Mutations in a minibinder against 6-carboxy-5,6,7,8-tetrahydropterin synthase

The starting design was a 71-residue minibinder whose three helices lay mainly against loops and helices of its target, 6-carboxy-5,6,7,8-tetrahydropterin synthase from Pseudomonadota.

Target: MITLSKTFTIEAAHYLPERPNPHGHSYEVEVWVKGDENSDYVIGEAKFDQKASAVVSQLDHRVLNDVIPVPTTENIARWIWNNLESELSLFKVVVRRPTIKMACEYYGGNYGIRGYAFTQPK

Starting design: SGNDSPYQKRFRSLARRFLTAQKRYRAEGLEADKAERNRLYAELAEIMRAHGDRGFNALMRIYREVVAEAQ

Binder helix 1 met the target's Tyr15 and Asp66, helix 2 covered the loops around Tyr15 and Val70, and helix 3 reached from Asn65 past Arg78 to Asn110. All structures and binding effects here are a prediction model's presumably reasonable guesses, and none was measured. Each step was compared with its parent, the best design up to then.

Step 1. Binder aspartate 53 was changed to phenylalanine and tyrosine 63 to leucine, both in helix 3. Asp53 had formed a salt bridge with target Arg78 and hydrogen bonds with Tyr106 and the Asn110 backbone; Tyr63 had rested on Asp66, Val67 and Pro69. The modelled interface deteriorated sharply. No reliable pose emerged, and either mutation could have been responsible.

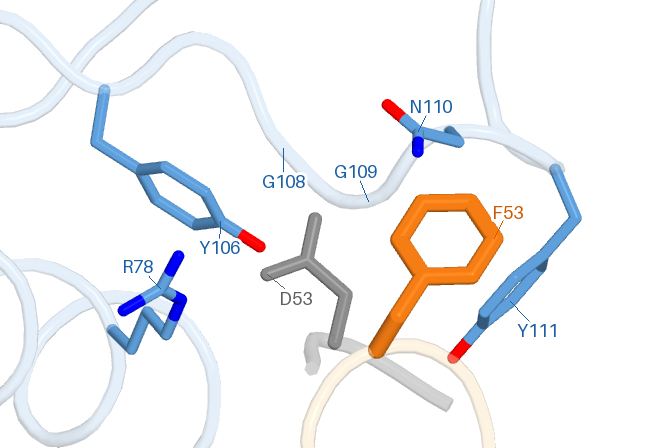
Aspartate 53 (gray) to phenylalanine (orange), overlaid on the parent's pose, with target residues including Arg78 and Tyr106 in blue. Throughout, dashed lines are the polar contacts of just the one model drawn; the text follows the consensus of the predictions, so the two can differ.

Step 2. Phenylalanine 11 in helix 1, which grazed target Pro69, went to arginine, and aspartate 53, the partner of target Arg78, to serine. The pair was expected to hurt badly. Neither new residue kept a stable contact, suggesting that the aspartate's charge and hydrogen bonds mattered.

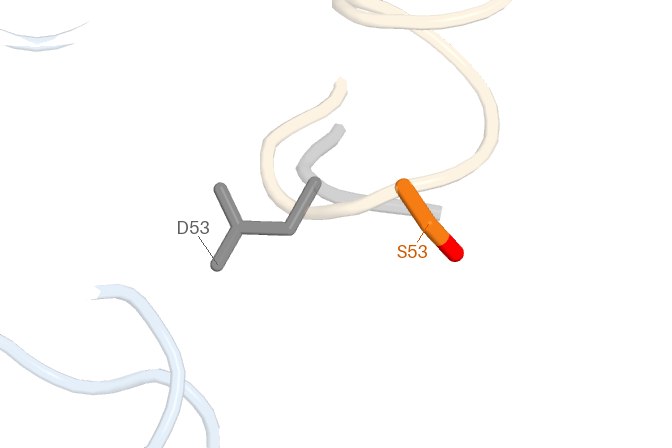
Aspartate 53 to serine, with the parent overlaid on the new pose.

Step 3. Arginine 26 in helix 1 was mutated to tyrosine and tyrosine 63 to methionine. The arginine had paired with target Asp66, and Tyr63 had hydrogen-bonded to the Asn65 backbone. The modelled interface deteriorated greatly, leaving the pose uncertain. Losing the salt bridge, the ring at 63, or both may explain this.

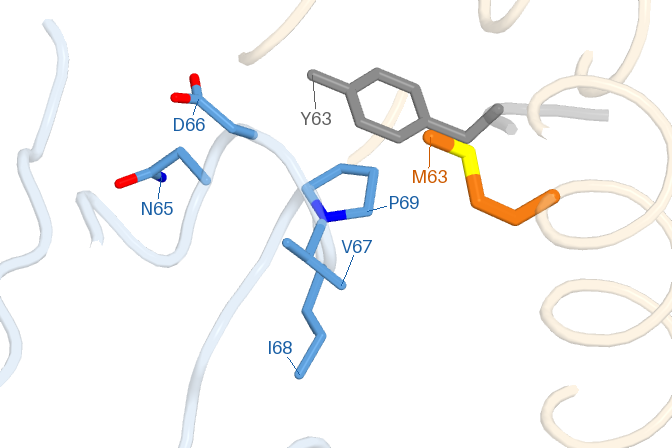
Tyrosine 63 to methionine beside target Asn65 through Pro69.

Step 4. Glutamine 22 in helix 1, hydrogen-bonded to target Tyr15, went to phenylalanine, and tyrosine 63, on target Asp66, Val67 and Pro69, to glutamate. A large predicted deterioration followed, with no dependable placement. A carboxylate probably suited neither the acidic Asp66 nor its nonpolar neighbours.

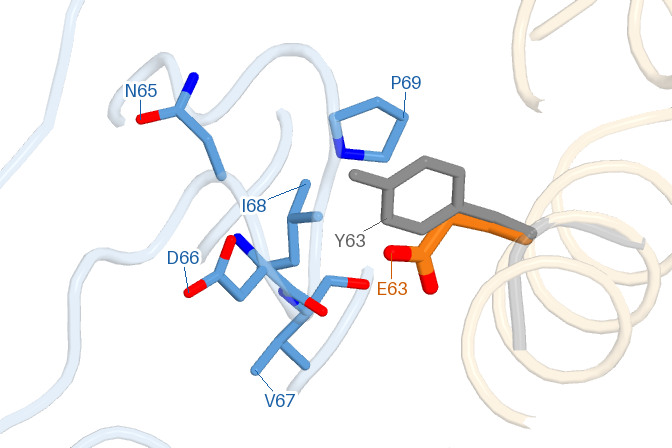
Tyrosine 63 to glutamate, overlaid on the parent's pose, near target Asn65 through Pro69.

Step 5. Phenylalanine 11, at the edge of target Pro69, was changed to tryptophan, and glutamine 22, bonded to target Tyr15, to histidine. This was expected to hurt. Trp11 settled against Pro69, but His22 touched Tyr15 without a hydrogen bond, and binder Asp53 lost target Tyr106 and Gly109. Those losses perhaps outweighed the added packing.

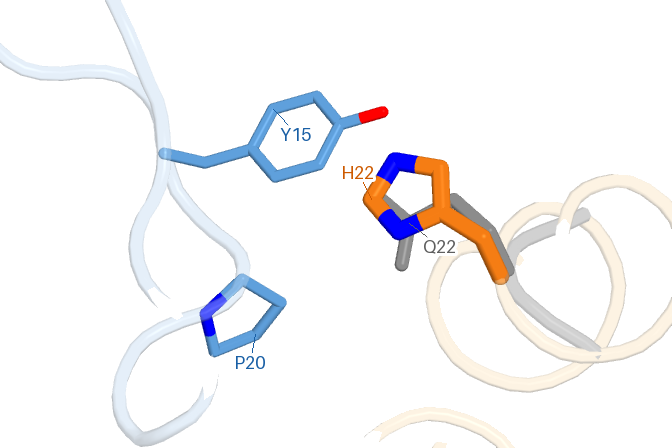
Glutamine 22 to histidine near target Tyr15 and Pro20, with the parent overlaid on the new pose.

Step 6. Aspartate 53, paired with target Arg78, went to glutamine, and tyrosine 63, over target Val67 and Pro69, to leucine. The modelled interface deteriorated severely and had no trustworthy pose. Glutamine lacks the charge and leucine the flat ring, and either absence may have counted.

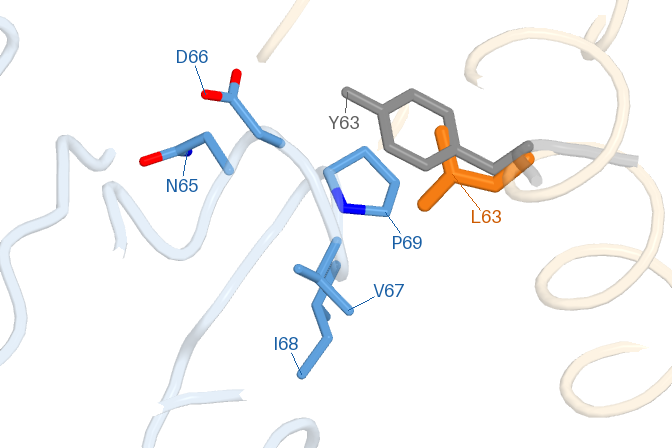
Tyrosine 63 to leucine, overlaid on the parent's pose, beside target Asn65 through Pro69.

Step 7. In helix 3, arginine 54 was mutated to tyrosine and asparagine 57 to glutamine. They had respectively brushed target Tyr111 and hydrogen-bonded to Asn82. Predicted binding stayed about level, and the parent was retained. Tyr54 leaned on target Arg114 while Gln57 scarcely reached Asn82, so gain and loss may have cancelled.

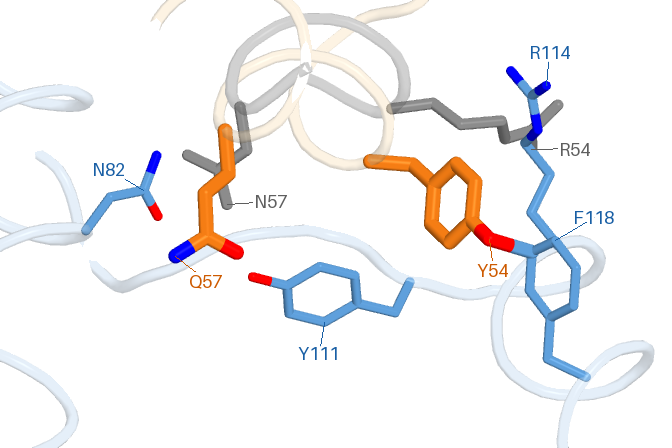
Arginine 54 to tyrosine and asparagine 57 to glutamine, with target Asn82, Tyr111, Arg114 and Phe118.

Step 8. Arginine 37 in helix 2, against target Tyr15, went to phenylalanine, and phenylalanine 56 in helix 3, against target Asn75, Arg78 and Trp79, to lysine. The modelled interface fared about the same, and neither mutation was kept. Phe37 made no lasting contact and Lys56 touched only Arg78. New contacts, including a hydrogen bond from binder Gln22 to target Asp66, may have compensated.

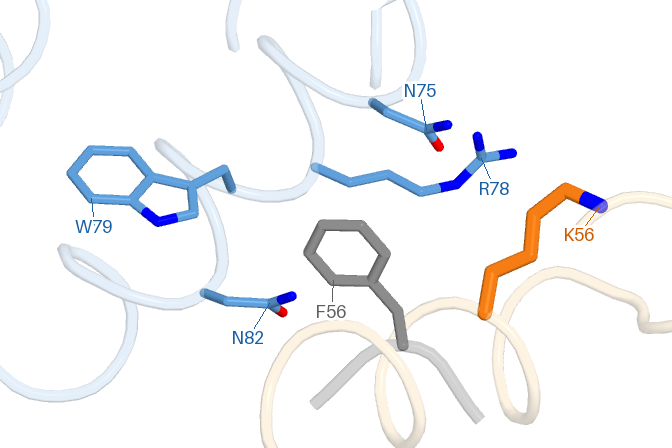
Phenylalanine 56 to lysine among target Asn75, Arg78, Trp79 and Asn82.

Step 9. In helix 2, tyrosine 41 was changed to phenylalanine and alanine 45 to isoleucine. Tyr41 had hydrogen-bonded to the target's Tyr15 backbone and lain against Leu16, Pro17, Val70 and Pro71; Ala45 had touched Val70. These mutations were expected to hurt greatly, and the pose became unreliable. The missing hydroxyl or crowding by isoleucine were plausible causes.

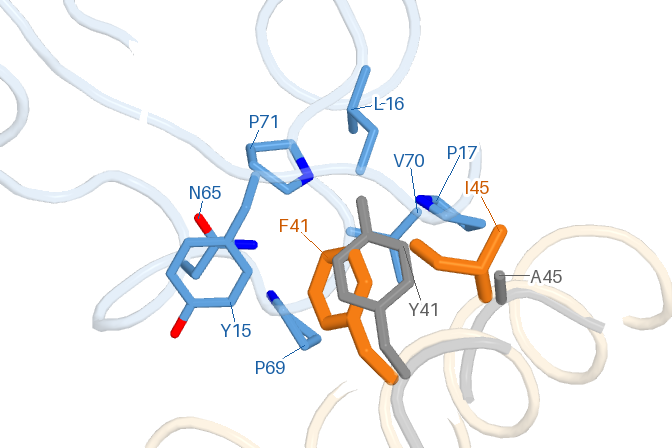
Tyrosine 41 to phenylalanine and alanine 45 to isoleucine, overlaid on the parent's pose, near target Tyr15, Pro17 and Val70.

Step 10. Methionine 60 in helix 3, on target Ile68, Pro69 and Trp79, went to leucine, and tyrosine 63, also on Pro69, to methionine. The modelled interface deteriorated steeply, without a settled pose. As in step 3, ring loss was a possible cause, though branched Leu60 might also have fitted poorly.

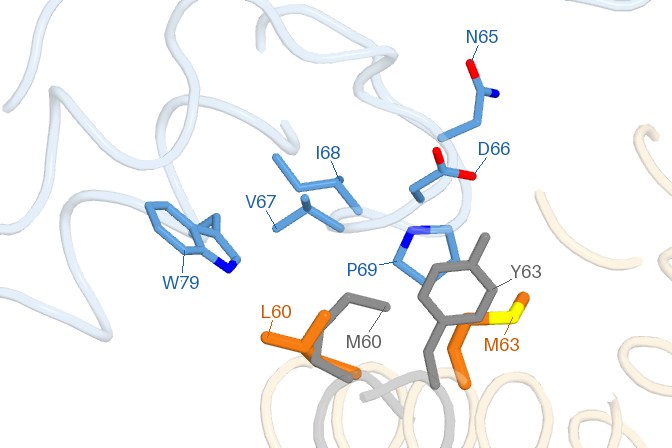
Methionine 60 to leucine and tyrosine 63 to methionine, with target Asn65 through Pro69 and Trp79.

Step 11. Arginine 37, touching target Tyr15, was mutated to lysine, and phenylalanine 56, touching target Asn75, Arg78 and Trp79, to tyrosine. Predicted binding deteriorated heavily, and the binder could not be placed with confidence. Both positions had tolerated larger changes in step 8; the new hydroxyl may have lacked room, but the contacts offered no explanation.

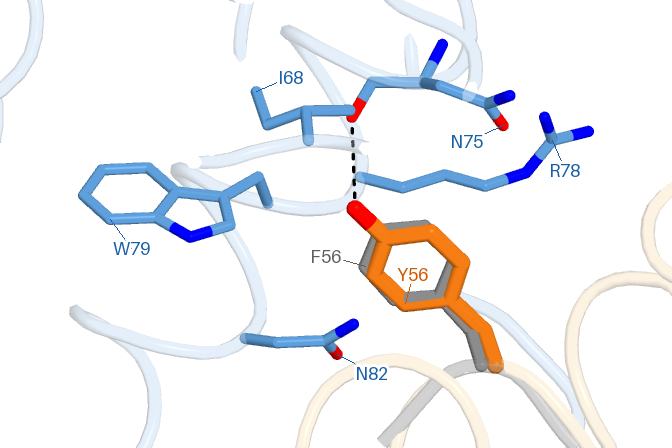
Phenylalanine 56 to tyrosine near target Asn75, Arg78 and Trp79.

Step 12. Alanine 15 in helix 1, which had no regular target contact, went to leucine, and tyrosine 63, bonded to the target's Asn65 backbone, to phenylalanine. The modelled interface improved, and this design became the parent. Phe63 gave up the hydrogen bond but stayed on Asp66, Val67 and Pro69, suggesting that the ring was what mattered there. Leu15 stayed clear of the target, though it might have steadied the binder's helices.

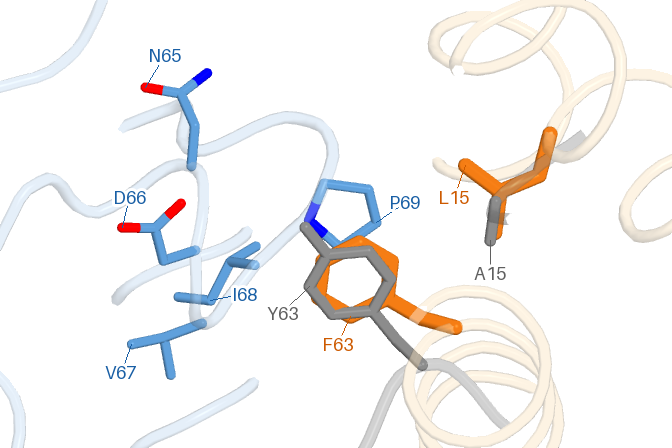
Tyrosine 63 to phenylalanine and alanine 15 to leucine, with target Asn65 through Pro69.

Step 13. Methionine 48 in helix 2 and arginine 54 were both changed to glutamate. Met48 had covered target Pro69, Val70 and Asn75, and Arg54 had rested on Tyr111. The pair was expected to hurt severely and gave no credible pose. Burying a charge against proline and valine was a likely cost.

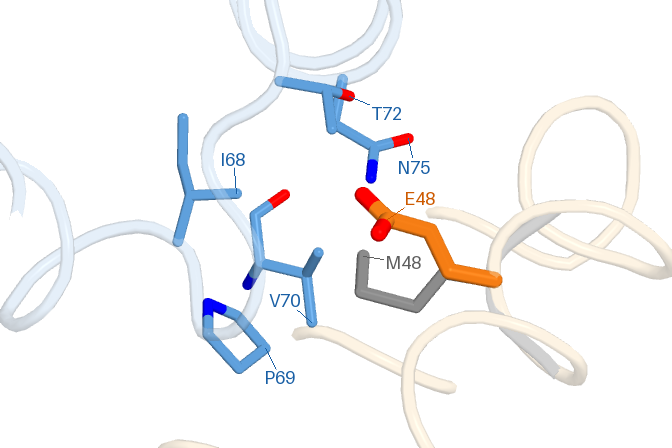
Methionine 48 to glutamate, overlaid on the parent's pose, near target Pro69, Val70 and Asn75.

Step 14. Alanine 45, against target Val70, went to arginine, and phenylalanine 63, against target Asp66, Val67 and Pro69, to glutamate. The modelled interface deteriorated drastically, and its arrangement became uncertain. Both mutations brought charge to largely nonpolar contacts, probably a poor match.

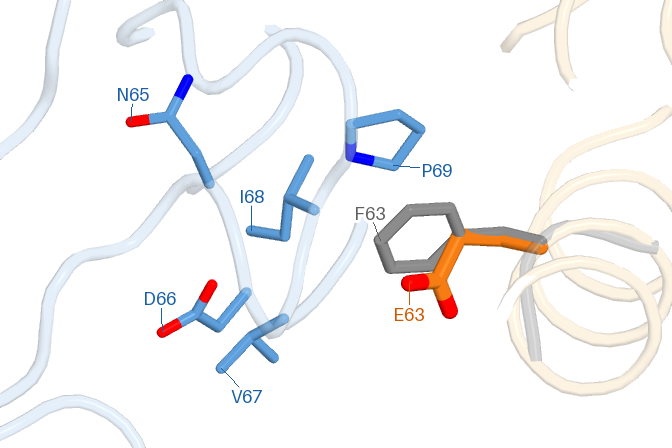
Phenylalanine 63 to glutamate, overlaid on the parent's pose, beside target Asn65 through Pro69.

Step 15. Glutamine 22 was mutated to arginine and leucine 44, in helix 2, to phenylalanine. In this parent they only skimmed target Tyr15 and Val70, respectively. The combination was expected to help and was carried forward. Arg22 hydrogen-bonded to Tyr15 and formed a salt bridge with Asp66, while Phe44 covered Pro69 and Val70. The larger side chains apparently spanned gaps, though their contributions could not be separated.

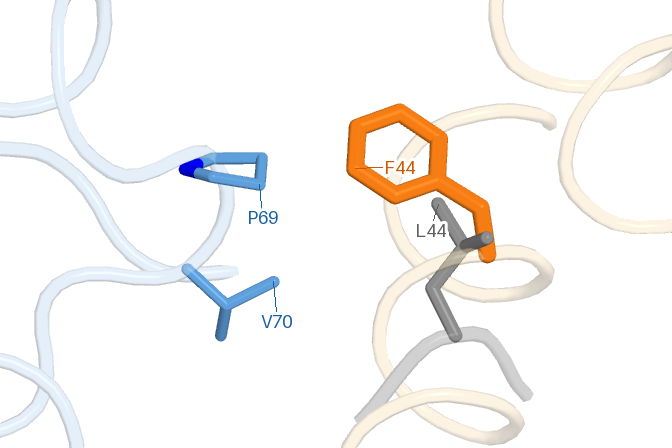
Leucine 44 to phenylalanine beside target Pro69 and Val70.

Step 16. Tyrosine 41 went to valine and phenylalanine 44 to histidine. Tyr41 had lain along target Tyr15 through Pro17 and hydrogen-bonded to Asn65 and the Tyr15 and Pro69 backbones; Phe44 had covered Pro69 and Val70. The modelled interface deteriorated greatly. Val41 touched just Tyr15 and Pro17, and His44 hardly reached its partners, so the smaller residues probably left this region underfilled.

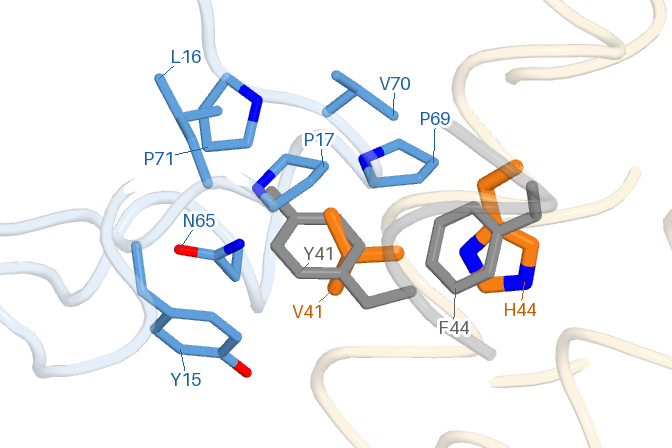
Tyrosine 41 to valine and phenylalanine 44 to histidine, near target Tyr15, Pro17, Pro69 and Val70.

Step 17. Tyrosine 41, bridging the target's Tyr15 and Pro69 loops, was changed to leucine, and methionine 48, on target Pro69 and Val70, to glutamine. Predicted binding was essentially unchanged, and the parent stayed. Leu41 met Tyr15, Pro17 and Pro20, and Gln48 kept Val70. Packing here and elsewhere seemingly offset the lost hydrogen bonds.

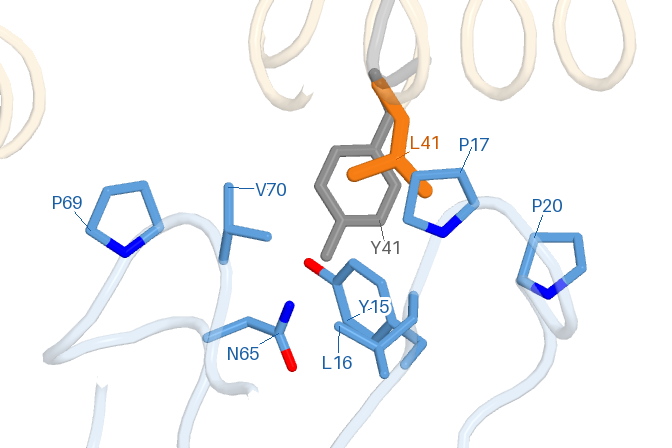
Tyrosine 41 to leucine near target Tyr15, Pro17 and Pro20.

The best design came from step 15, and its confidently modelled interface was greatly improved over the start. It carried alanine 15 to leucine, glutamine 22 to arginine, leucine 44 to phenylalanine and tyrosine 63 to phenylalanine.

Final design: SGNDSPYQKRFRSLLRRFLTARKRYRAEGLEADKAERNRLYAEFAEIMRAHGDRGFNALMRIFREVVAEAQ

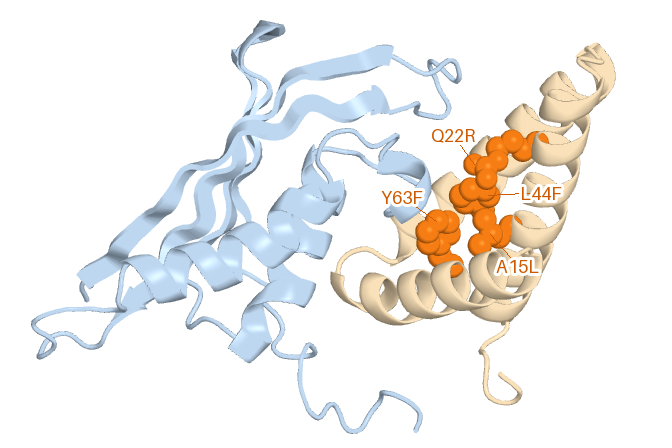
The final complex, with the target pale blue, the binder pale orange and side chains differing from the start as orange spheres.

Because mutations came in pairs, preferences at single positions remain inferences. The predictions favored nonpolar cover over the target's Val67, Pro69 and Val70, supplied by binder phenylalanines at 44 and 63, methionines at 48 and 60, and a small alanine at 45. On either side they favored complementary charges: binder Arg22 for target Asp66, and binder Asp53 for target Arg78. Binder position 41 suited a sizeable side chain against the target's Tyr15 loop, with tyrosine retained and leucine tolerated. Binder Phe56 covered target Arg78 and Trp79, although lysine there, like glutamine at 48, was tolerated in one pairing. The predictions disfavored designs that removed the ring at 63, replaced Asp53, enlarged Ala45, put tyrosine at 56, shrank 41 and 44 together, or placed charge against the target's Pro69 and Val70.